# Mutating an antibody Fv against an actinomycete carrier domain

The target is a carrier domain-containing protein from Actinomycetes, possibly represented here by a single domain. The binder is an antibody Fv.

Target sequence: MSGIPDHRDEVLQQLTEYIRREIIREADAGGAVELTPDSPLLEWGILNSLNTVRLLAFLRDEWSAVVPPVHITGRHFRDLNSITDLVLSLPRS

Starting Fv: VH: QVQLQESGGDLVKPGGSLRLSCAASGFTFDEDAYNWVRQAPGKGLEWLSSISGLSLLINYADSVKGRFTISRDNAKNSLYLQMNSLRAEDTAVYYCARDDPEISEYGAMVYWGQGTLVTVSS VL: QSALTQPPSASGSPGQSVTISCTGTSSDFGGFGYVSWYQQHPGKAPKLMIYEVSKRPSGVPDRFSGSKSGNTASLTVSGLQAEDEADYFCSSLTDNLEWVFGGGTKLTVL

In silico complex, binder last:
């Protein structure tokens, strides 16, 4: 188990890879939607109530990053940039 | 001023159902996290359920899982607790409570309603 | 529900200090180890007194203070006054994003 990566680019990159692999499941899809840091994950239905739980478990299990319910909001979970900024705002243990 | 008002507490028989409401005013409802907490007569506080902004995360205590359902109606600024299969041990004052990220960045129950009494008795 | 452990009662005379403990597991306190404290007078809703271990909301007197060492959190009430007679509950967000409360401590001002 590692903590939150120190650099924003690494956090963003690992979150992007997780979303593509585990949420979108690009290996199973014929034509992947282009995913950028500003792609609106909630609006496009990429994140929803079912798979947000999986993302939260990833943050907890891989980075020891616990997101309190008060921060589980549409604004913070709108896109990869917002999720990255949220993760970087969490206290390091 | 932030205000929370619970309603819907009543006397019901075991096995019955009841829906509690919590009306919120004085703030934007959509993004806030809410909790239901109960207190049996002469007893301590027991957390029951949380709902995050846009209902993205919903959690329940084991004691109520499968029997109680939390929900929100953002258009009405209202939080609900649907209680089914009620038991005598569900007799309590039920509170709604709201976090405030401007006060606690990592969560705390900052605003509380006055409570509504539910009595489950034969 | 896993409960944080508090003494059931505590007491002190006016002007004295009293400390109420709150003990749990690392999982009970979650990844941040944060604890909050609530005061409840009879027939009233709980009121937040301390959050994030040691911080006070606006309007809470500075004679209320909090601390934590390892898995034991403490609420200290100094300069006890009659109105401090109440029930006190600690609370934490667990690793599973569930809230837990301590069993409560009845503080009596003698």
């Amino acid at each position: 188990m590692s903590g939150i990566p120190d650099h924003r680019d690494e956090v963003l990159q690992q979150l992007t890879e997780y979303i593509r692999r585990e949420i979108i499941r690009e290996a199973d899809a014929g034509g992947a939607v282009e995913l950028t840091p500003d792609s609106p994950l909630l609006e496009w239905g990429i994140l929803n109530s079912l798979n947000t739980v999986r993302l939260l478990a990833f943050l907890r299990d891989e980075w020891s990053a616990v997101v309190p319910p008060v921060h589980i909001t549409g604004r913070h979970f709108r896109d990869l940039n917002s999720i990255t900024d949220l993760v970087l705002s969490l206290p390091r243990s | 001023q932030v205000q929370l008002q619970e309603s819907g507490g009543d006397l019901v028989k075991p096995g019955g159902s009841l829906r509690l409401s919590c009306a919120a005013s004085g703030f934007t409802f959509d993004e806030d996290a809410y909790n239901w907490v109960r207190q049996a007569p002469g007893k301590g506080l027991e957390w029951l359920s949380s709902i995050s902004g846009l209902s993205l995360l919903i959690n329940y205590a084991d004691s109520v899982k499968g029997r109680f359902t939390i929900s929100r109606d953002n258009a009405k600024n209202s939080l609900y607790l649907q209680m089914n299969s009620l038991r005598a041990e569900d007799t309590a004052v039920y509170y709604c409570a709201r976090d405030d990220p401007e006060i606690s960045e990592y969560g705390a129950m900052v605003y509380w309603g006055q409570g509504t009494l539910v009595t489950v008795s034969s | 529900q896993s409960a944080l452990t508090q003494p059931p009662s505590a007491s002190g005379s006016p002007g004295q200090s009293v400390t109420i403990s709150c003990t749990g597991t690392s999982s009970d306190f979650g990844g941040f180890g944060y604890v909050s404290w609530y005061q409840q007078h009879p027939g009233k809703a709980p009121k937040l007194m301390i959050y994030e271990v040691s911080k006070r909301p606006s309007g809470v007197p500075d004679r209320f203070s909090g601390s934590k060492s390892g898995n034991t959190a403490s609420l200290t009430v100094s300069g006890l006054q009659a109105e401090d007679e109440a029930d006190y509950f600690c609370s934490s967000l667990t690793d599973n994003l569930e809230w837990v409360f301590g069993g409560g401590t009845k503080l009596t001002v003698l």

The site centres on a largely nonpolar stretch from Val66 to Ile72 and the loop continuing to Arg75, flanked by helical residues such as Leu56 and Arg60 and by Pro91 near the C-terminus.

Binder residues are marked HC (heavy chain) or LC (light chain), and unmarked residues are the target's. Numbering is sequential along each chain. All structures and binding outcomes here are computed, not measured. Each trial is compared with the baseline, the best design up to that point.

## Trial 1: HC Glu31 to Ser, HC Ala33 to Phe, LC Asp95 to Tyr

This trial puts serine in place of HC Glu31, phenylalanine in place of HC Ala33 and tyrosine in place of LC Asp95. The glutamate hydrogen-bonds to the Gly74 backbone, the alanine rests on Pro69 and the aspartate grazes Arg60.

The predicted loss is large, and the starting design remains the baseline. The variant cannot be placed reliably on the target, so its contacts are unknown and no single mutation can be blamed.

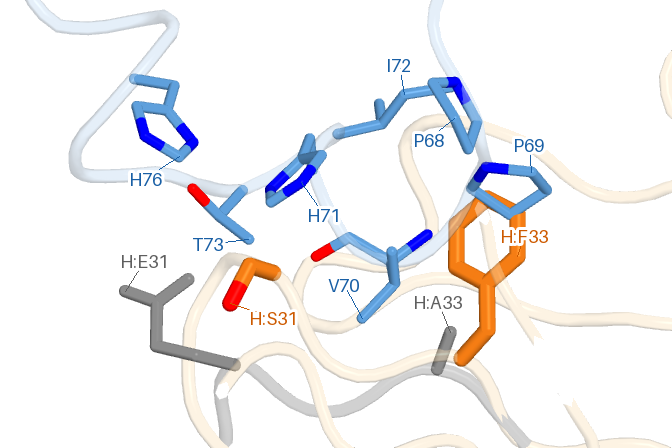
HC Ser31 and HC Phe33, overlaid on the earlier pose near Pro69, Val70 and Thr73, with old side chains gray, new ones orange and target residues blue. In every panel, a dashed line is a polar contact in that particular model; some don't hold up in repeat predictions, and the text doesn't count them.

## Trial 2: HC Ala33 to Leu

Leucine goes in place of HC Ala33, which touches only Pro69.

The modelled interface improves, making this the baseline. Leucine reaches both Pro69 and Val70, probably covering more nonpolar surface than a methyl group can. LC Leu97 also meets Pro69, while HC Asp99 leaves Val70 and LC Leu93 leaves Pro68.

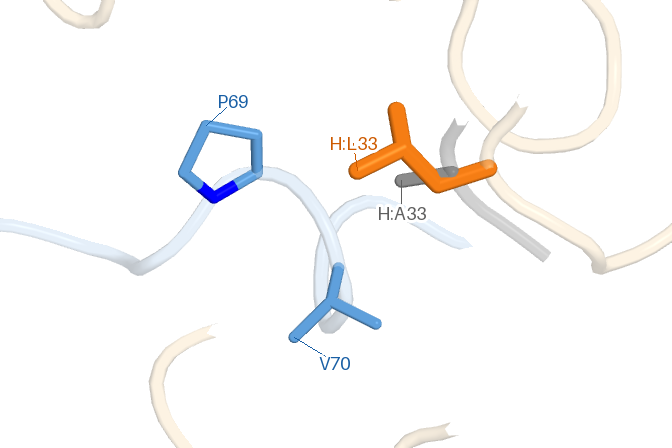
Leucine in place of HC Ala33, with Pro69 and Val70.

## Trial 3: HC Tyr106 to Met, LC Gly31 to Tyr, LC Phe32 to Tyr

Here we have methionine in place of HC Tyr106, and tyrosines in place of LC Gly31 and LC Phe32. HC Tyr106 lies against Pro68 and Pro91, and the phenylalanine against Val66 and Pro68. The glycine makes no lasting contact.

Predicted affinity increases, and all three are carried forward. Methionine keeps both prolines, and LC Tyr31 reaches Val66. LC Tyr32 sits against Val66 and Pro91 and hydrogen-bonds to the Val66 backbone. Fuller coverage of Val66 plausibly helps, though the credit belongs to the set.

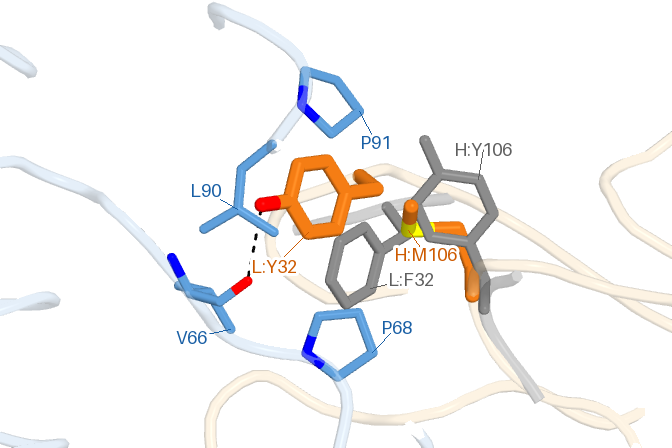
LC Tyr32 and HC Met106, with Val66, Pro68 and Pro91.

## Trial 4: HC Glu31 to Asp

Aspartate is tried in place of HC Glu31, which now touches Thr73 and Gly74 and hydrogen-bonds to the backbones of Gly74 and Arg75.

Predicted affinity is essentially unchanged, so glutamate stays. Aspartate retains the Thr73 contact and the backbone bonds, suggesting that the carboxylate matters more than its reach.

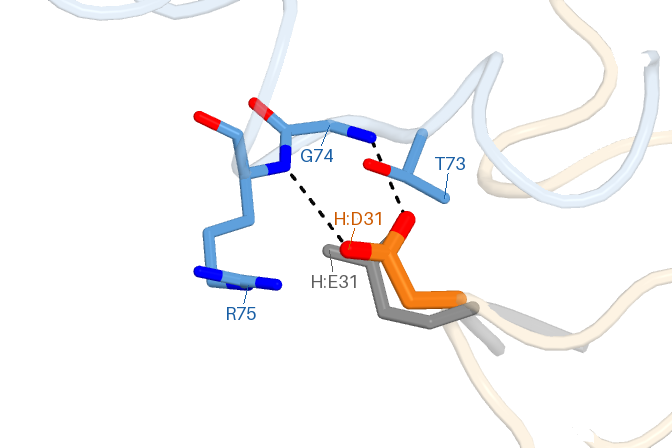
Aspartate in place of HC Glu31, with Thr73, Gly74 and Arg75.

## Trial 5: HC Leu33 to Ile

Isoleucine goes in place of HC Leu33, which covers Pro69 and Val70.

The modelled interface deteriorates sharply, and leucine stays. Isoleucine touches the same residues, but its neighbours rearrange. HC Gly53 loses its backbone bond to Ile72, HC Ser52 its packing there, and HC Glu31 its bond to Arg75. New contacts from HC Glu105 to Val70 and HC Met106 to Pro69 do not compensate. Branching next to the backbone may be hard to accommodate here.

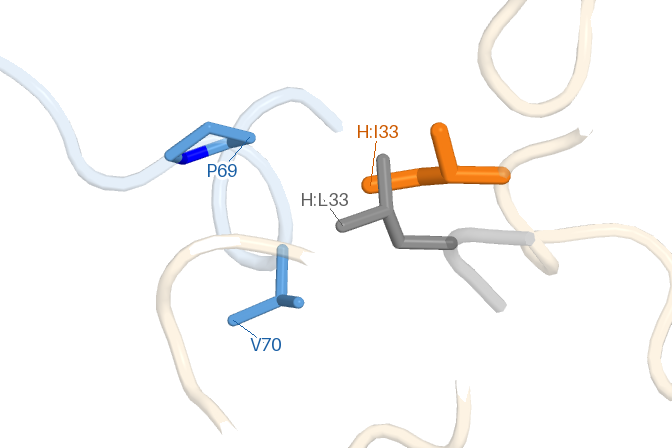
Isoleucine in place of HC Leu33, with Pro69 and Val70.

## Trial 6: HC Glu31 to Tyr

This trial puts tyrosine in place of HC Glu31, the partner of the Gly74 and Arg75 backbones.

A large predicted loss follows, and the mutation is dropped. Tyrosine leans on Arg75 and hydrogen-bonds to it, but the original backbone bonds disappear, as does the one between HC Gly53 and Ile72. A bulky ring seems a poor substitute for a carboxylate suited to backbone NH groups.

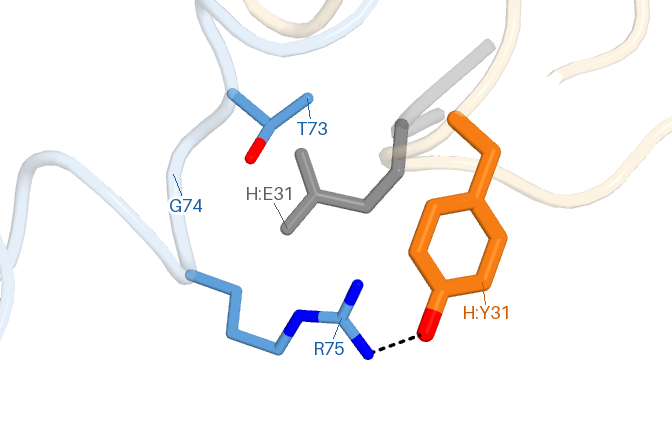
Tyrosine in place of HC Glu31, with Thr73, Gly74 and Arg75.

## Trial 7: HC Leu33 to Ala, LC Tyr31 to Leu

Alanine returns in place of HC Leu33, which touches Pro69 and Val70, alongside leucine in place of LC Tyr31, which touches Val66.

The pair gives a predicted gain and enters the baseline. Alanine contacts only Pro69, while LC Leu31 spans Ser64 and Val66. The third LC loop also adjusts: LC Leu93 shifts from Pro69 to Pro68, LC Asp95 meets Val66, and LC Asn96 hydrogen-bonds to Arg60. Better seating of the light chain may explain the gain, but neither mutation is isolated.

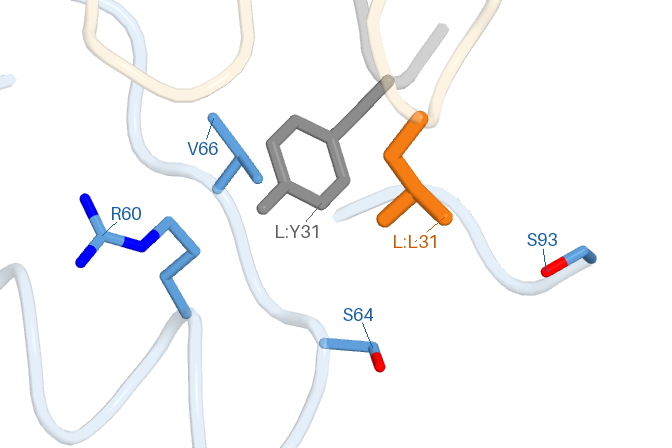
Leucine in place of LC Tyr31, with Arg60, Ser64 and Val66.

## Trial 8: HC Asp99 to Thr

Threonine is tried in place of HC Asp99, which sits against Val70.

Predicted affinity decreases steeply, so aspartate is retained. Threonine still touches Val70, and the contacts do not explain the loss. Perhaps aspartate helps shape its own loop.

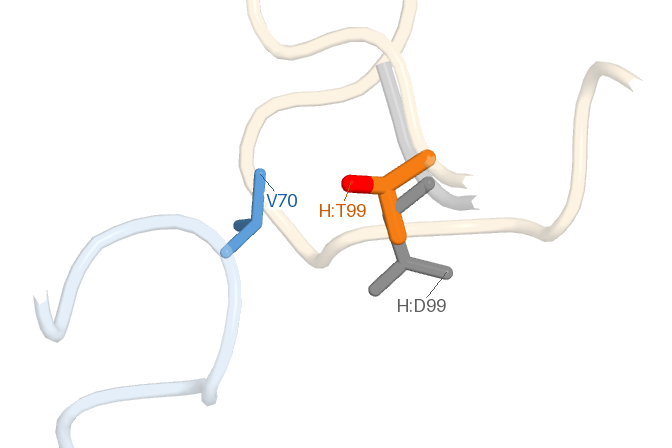
Threonine in place of HC Asp99, with Val70.

## Trial 9: HC Gly107 to Phe, LC Leu97 to Ile

Phenylalanine in place of HC Gly107 accompanies isoleucine in place of LC Leu97. The glycine only brushes Val70, and the leucine rests on Pro69.

The modelled interface deteriorates greatly, and neither is kept. Phenylalanine reaches Pro68, isoleucine keeps Pro69 and LC Asp95 meets Arg60, so the contacts offer no explanation. Replacing a loop glycine could introduce strain, but either mutation may be responsible.

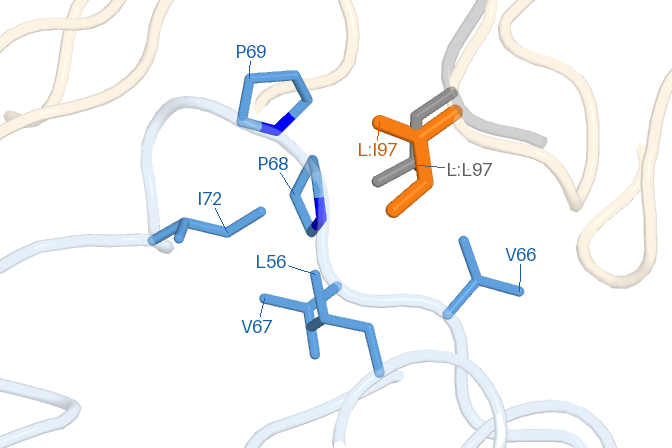
Isoleucine in place of LC Leu97, with Leu56, Pro68 and Pro69.

## Trial 10: HC Leu54 to Asn, HC Ser55 to Arg

The mutations are asparagine in place of HC Leu54, which lies on Gly74, and arginine in place of HC Ser55, which skims Ser49.

The result is a predicted loss, and both are discarded. HC Asn54 touches Ile72 and Thr73 and bonds to their backbones, while arginine stays peripheral. HC Leu56 leaves Ile72 for Asn48, Ser49 and Thr52, and HC Ser52 loses its Ile72 bond. The loop appears to trade its original grip for a poorer one.

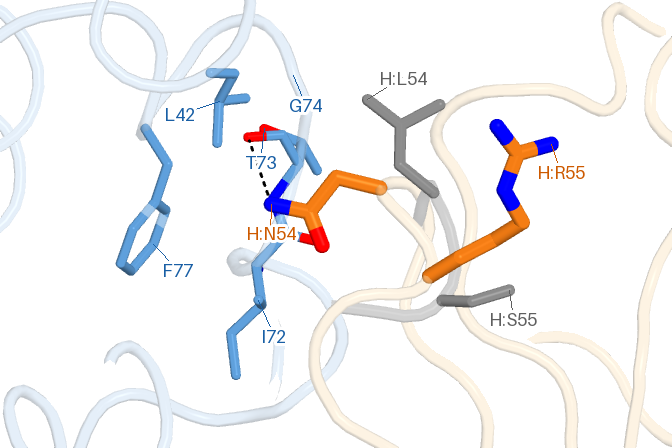
HC Asn54 and HC Arg55, with Ile72, Thr73 and Gly74.

## Trial 11: HC Ser52 to Phe, LC Tyr34 to Glu

Phenylalanine goes in place of HC Ser52, and glutamate in place of LC Tyr34. The serine touches Ile72 and bonds to its backbone, while the tyrosine is only marginally near Pro91.

Predicted affinity decreases, and the baseline stands. Phenylalanine meets Ile72 without the hydrogen bond, and glutamate finds no steady partner. HC Leu56 gains neighbours, but HC Ala33, HC Leu54 and HC Asp99 lose their contacts, possibly because the ring wedges the surfaces apart.

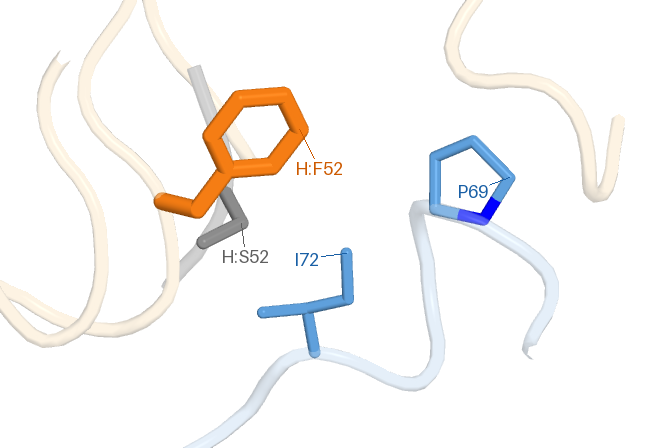
Phenylalanine in place of HC Ser52, with Pro69 and Ile72.

## Trial 12: HC Ala33 to Val, HC Leu54 to Met, LC Leu93 to Phe

This trial combines valine in place of HC Ala33, methionine in place of HC Leu54 and phenylalanine in place of LC Leu93. The old residues touch Pro69, Gly74 and Pro68, respectively.

The modelled interface deteriorates, and none is adopted. Valine adds Val70, methionine hardly reaches Gly74, and phenylalanine moves onto Pro69 as LC Leu97 leaves it. Crowding at Pro69 is plausible, and valine shares isoleucine's branching, but the effects cannot be separated.

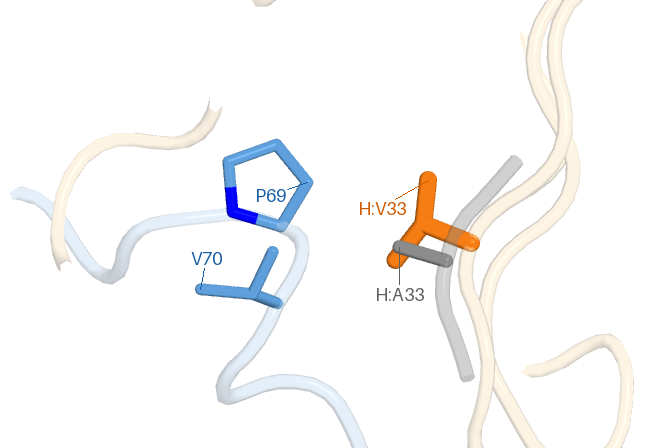
Valine in place of HC Ala33, with Pro69 and Val70.

## Trial 13: LC Tyr32 to Lys

Lysine is tried in place of LC Tyr32, which bridges Val66 and Pro91 and bonds to the Val66 backbone.

The predicted loss is large, and tyrosine stays. Lysine keeps only Pro91. LC Leu97 picks up Val66, but HC Met106 loses Pro91, LC Leu31 loses Ser64 and HC Ser52 loses its Ile72 bond. A flexible, charged chain probably cannot replace a ring on this nonpolar patch.

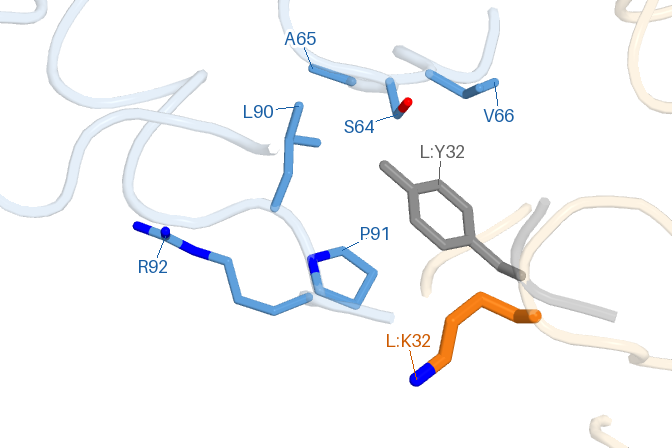
Lysine in place of LC Tyr32, with Ser64, Val66 and Pro91.

## Trial 14: HC Pro101 to Gly, LC Tyr34 to Gly

Glycines go in place of HC Pro101, which rests on Val70, and LC Tyr34, at the fringe of Pro91.

The modelled interface holds about level, and the baseline is unchanged. HC Gly101 only grazes Val70 and His71, and LC Gly34 has no stable contact. Neither original side chain appears essential.

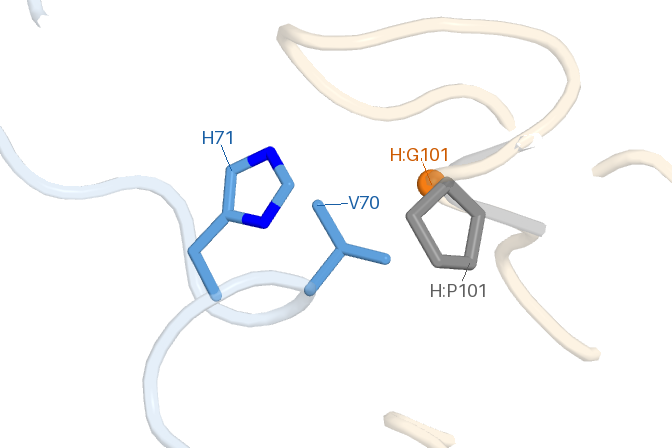
Glycine in place of HC Pro101, with Val70 and His71.

## Trial 15: HC Leu57 to Ile, HC Asp99 to Thr

Isoleucine in place of HC Leu57 is paired with threonine in place of HC Asp99. The old residues touch Ile72 and Val70, respectively.

Predicted affinity decreases markedly, and both are dropped. Isoleucine adds the target's Thr52, Val53 and Leu56, threonine keeps Val70, and HC Ser52 loses its Ile72 bond. Threonine alone gives a large predicted loss in trial 8, so it could account for this one.

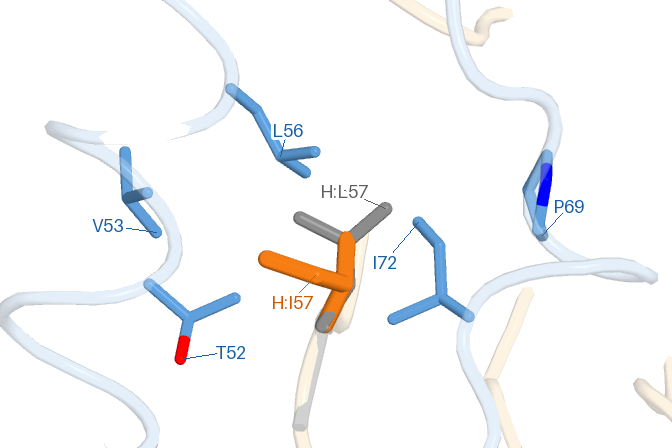
Isoleucine in place of HC Leu57, with the target's Thr52, Val53, Leu56 and Ile72.

## Trial 16: HC Gly53 to Asp, LC Leu97 to Phe

Here aspartate goes in place of HC Gly53, whose backbone bonds to that of Ile72, and phenylalanine in place of LC Leu97, which touches Pro69.

There is no clear predicted gain or loss, so neither is carried forward. Aspartate keeps the Ile72 bond, touches Thr73 and bonds to the Gly74 backbone. HC Glu31 exchanges its backbone bonds for a salt bridge with Arg75, and HC Ser52 loses its Ile72 bond. Phenylalanine shifts to the target's Leu56 and Val66. These exchanges may roughly cancel.

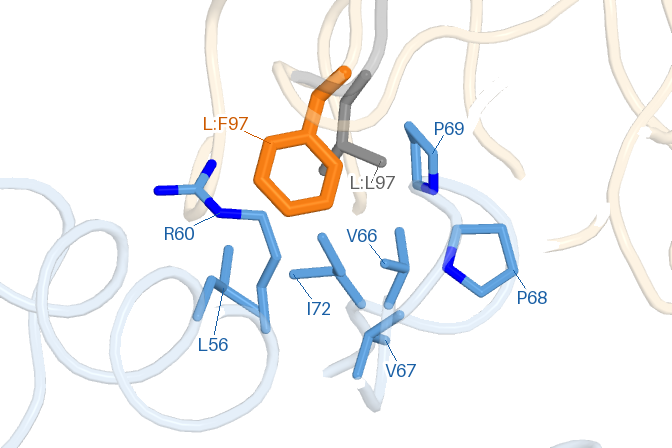
Phenylalanine in place of LC Leu97, with Leu56, Val66 and Pro69.

## Trial 17: HC Gly53 to Leu, HC Leu56 to His

Leucine goes in place of HC Gly53, backbone partner of Ile72, and histidine in place of HC Leu56, which touches Leu42 and Ile72.

A large predicted loss rules out the pair, and no dependable binding geometry emerges. Since aspartate is accommodated at HC position 53, glycine is not obligatory. Leucine's bulk, histidine's polarity or both may be at fault.

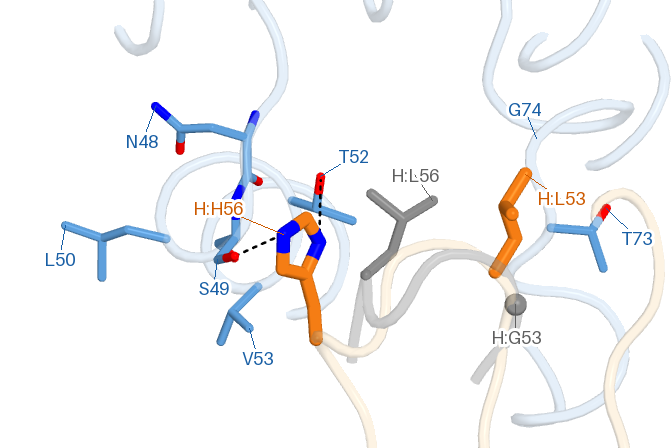
HC Leu53 and HC His56, with Ser49, Thr52, Thr73 and Gly74.

## The overall best design

The design from trial 7 is the best, with a confidently modelled interface and a large predicted gain over the start. It carries methionine in place of HC Tyr106, leucine in place of LC Gly31 and tyrosine in place of LC Phe32.

Final Fv: VH: QVQLQESGGDLVKPGGSLRLSCAASGFTFDEDAYNWVRQAPGKGLEWLSSISGLSLLINYADSVKGRFTISRDNAKNSLYLQMNSLRAEDTAVYYCARDDPEISEMGAMVYWGQGTLVTVSS VL: QSALTQPPSASGSPGQSVTISCTGTSSDFGLYGYVSWYQQHPGKAPKLMIYEVSKRPSGVPDRFSGSKSGNTASLTVSGLQAEDEADYFCSSLTDNLEWVFGGGTKLTVL

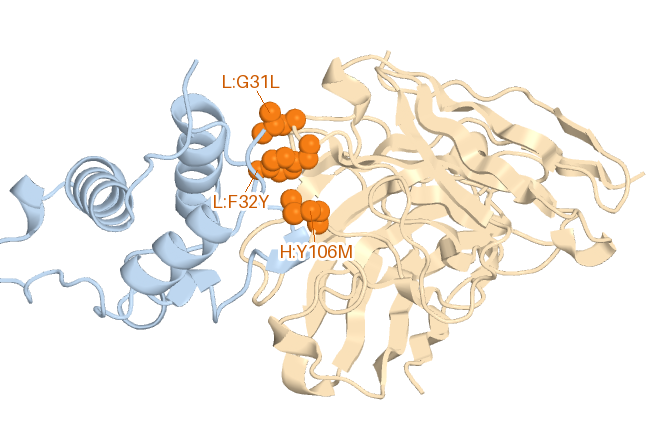
The final complex, with the target pale blue, the binder pale orange and side chains that differ from the start as orange spheres.

## What this target wants from a binder

The predictions favor nonpolar coverage of Val66, Pro68 and Pro91, anchored by tyrosine at LC position 32 with its bond to the Val66 backbone. Leucine at LC 31 and methionine at HC 106 suit this patch, though neither is tested alone. Over Pro69, they favor alanine or leucine at HC 33, and beside Val70, aspartate at HC 99.

From Ile72 to Arg75, they favor hydrogen bonds to the target backbone, supplied by an acidic residue at HC 31, serine at HC 52 and the main chain of HC 53, with the HC leucines at 54, 56 and 57 packed alongside. HC 101 and LC 34 appear more forgiving.

The predictions argue against tyrosine at HC 31, isoleucine at HC 33, threonine at HC 99 and lysine at LC 32. Extra bulk at HC 52 or HC 107 is suspect, but only from combined mutations. Added contacts alone are a poor guide, especially when they come at the expense of the backbone bonds around Ile72.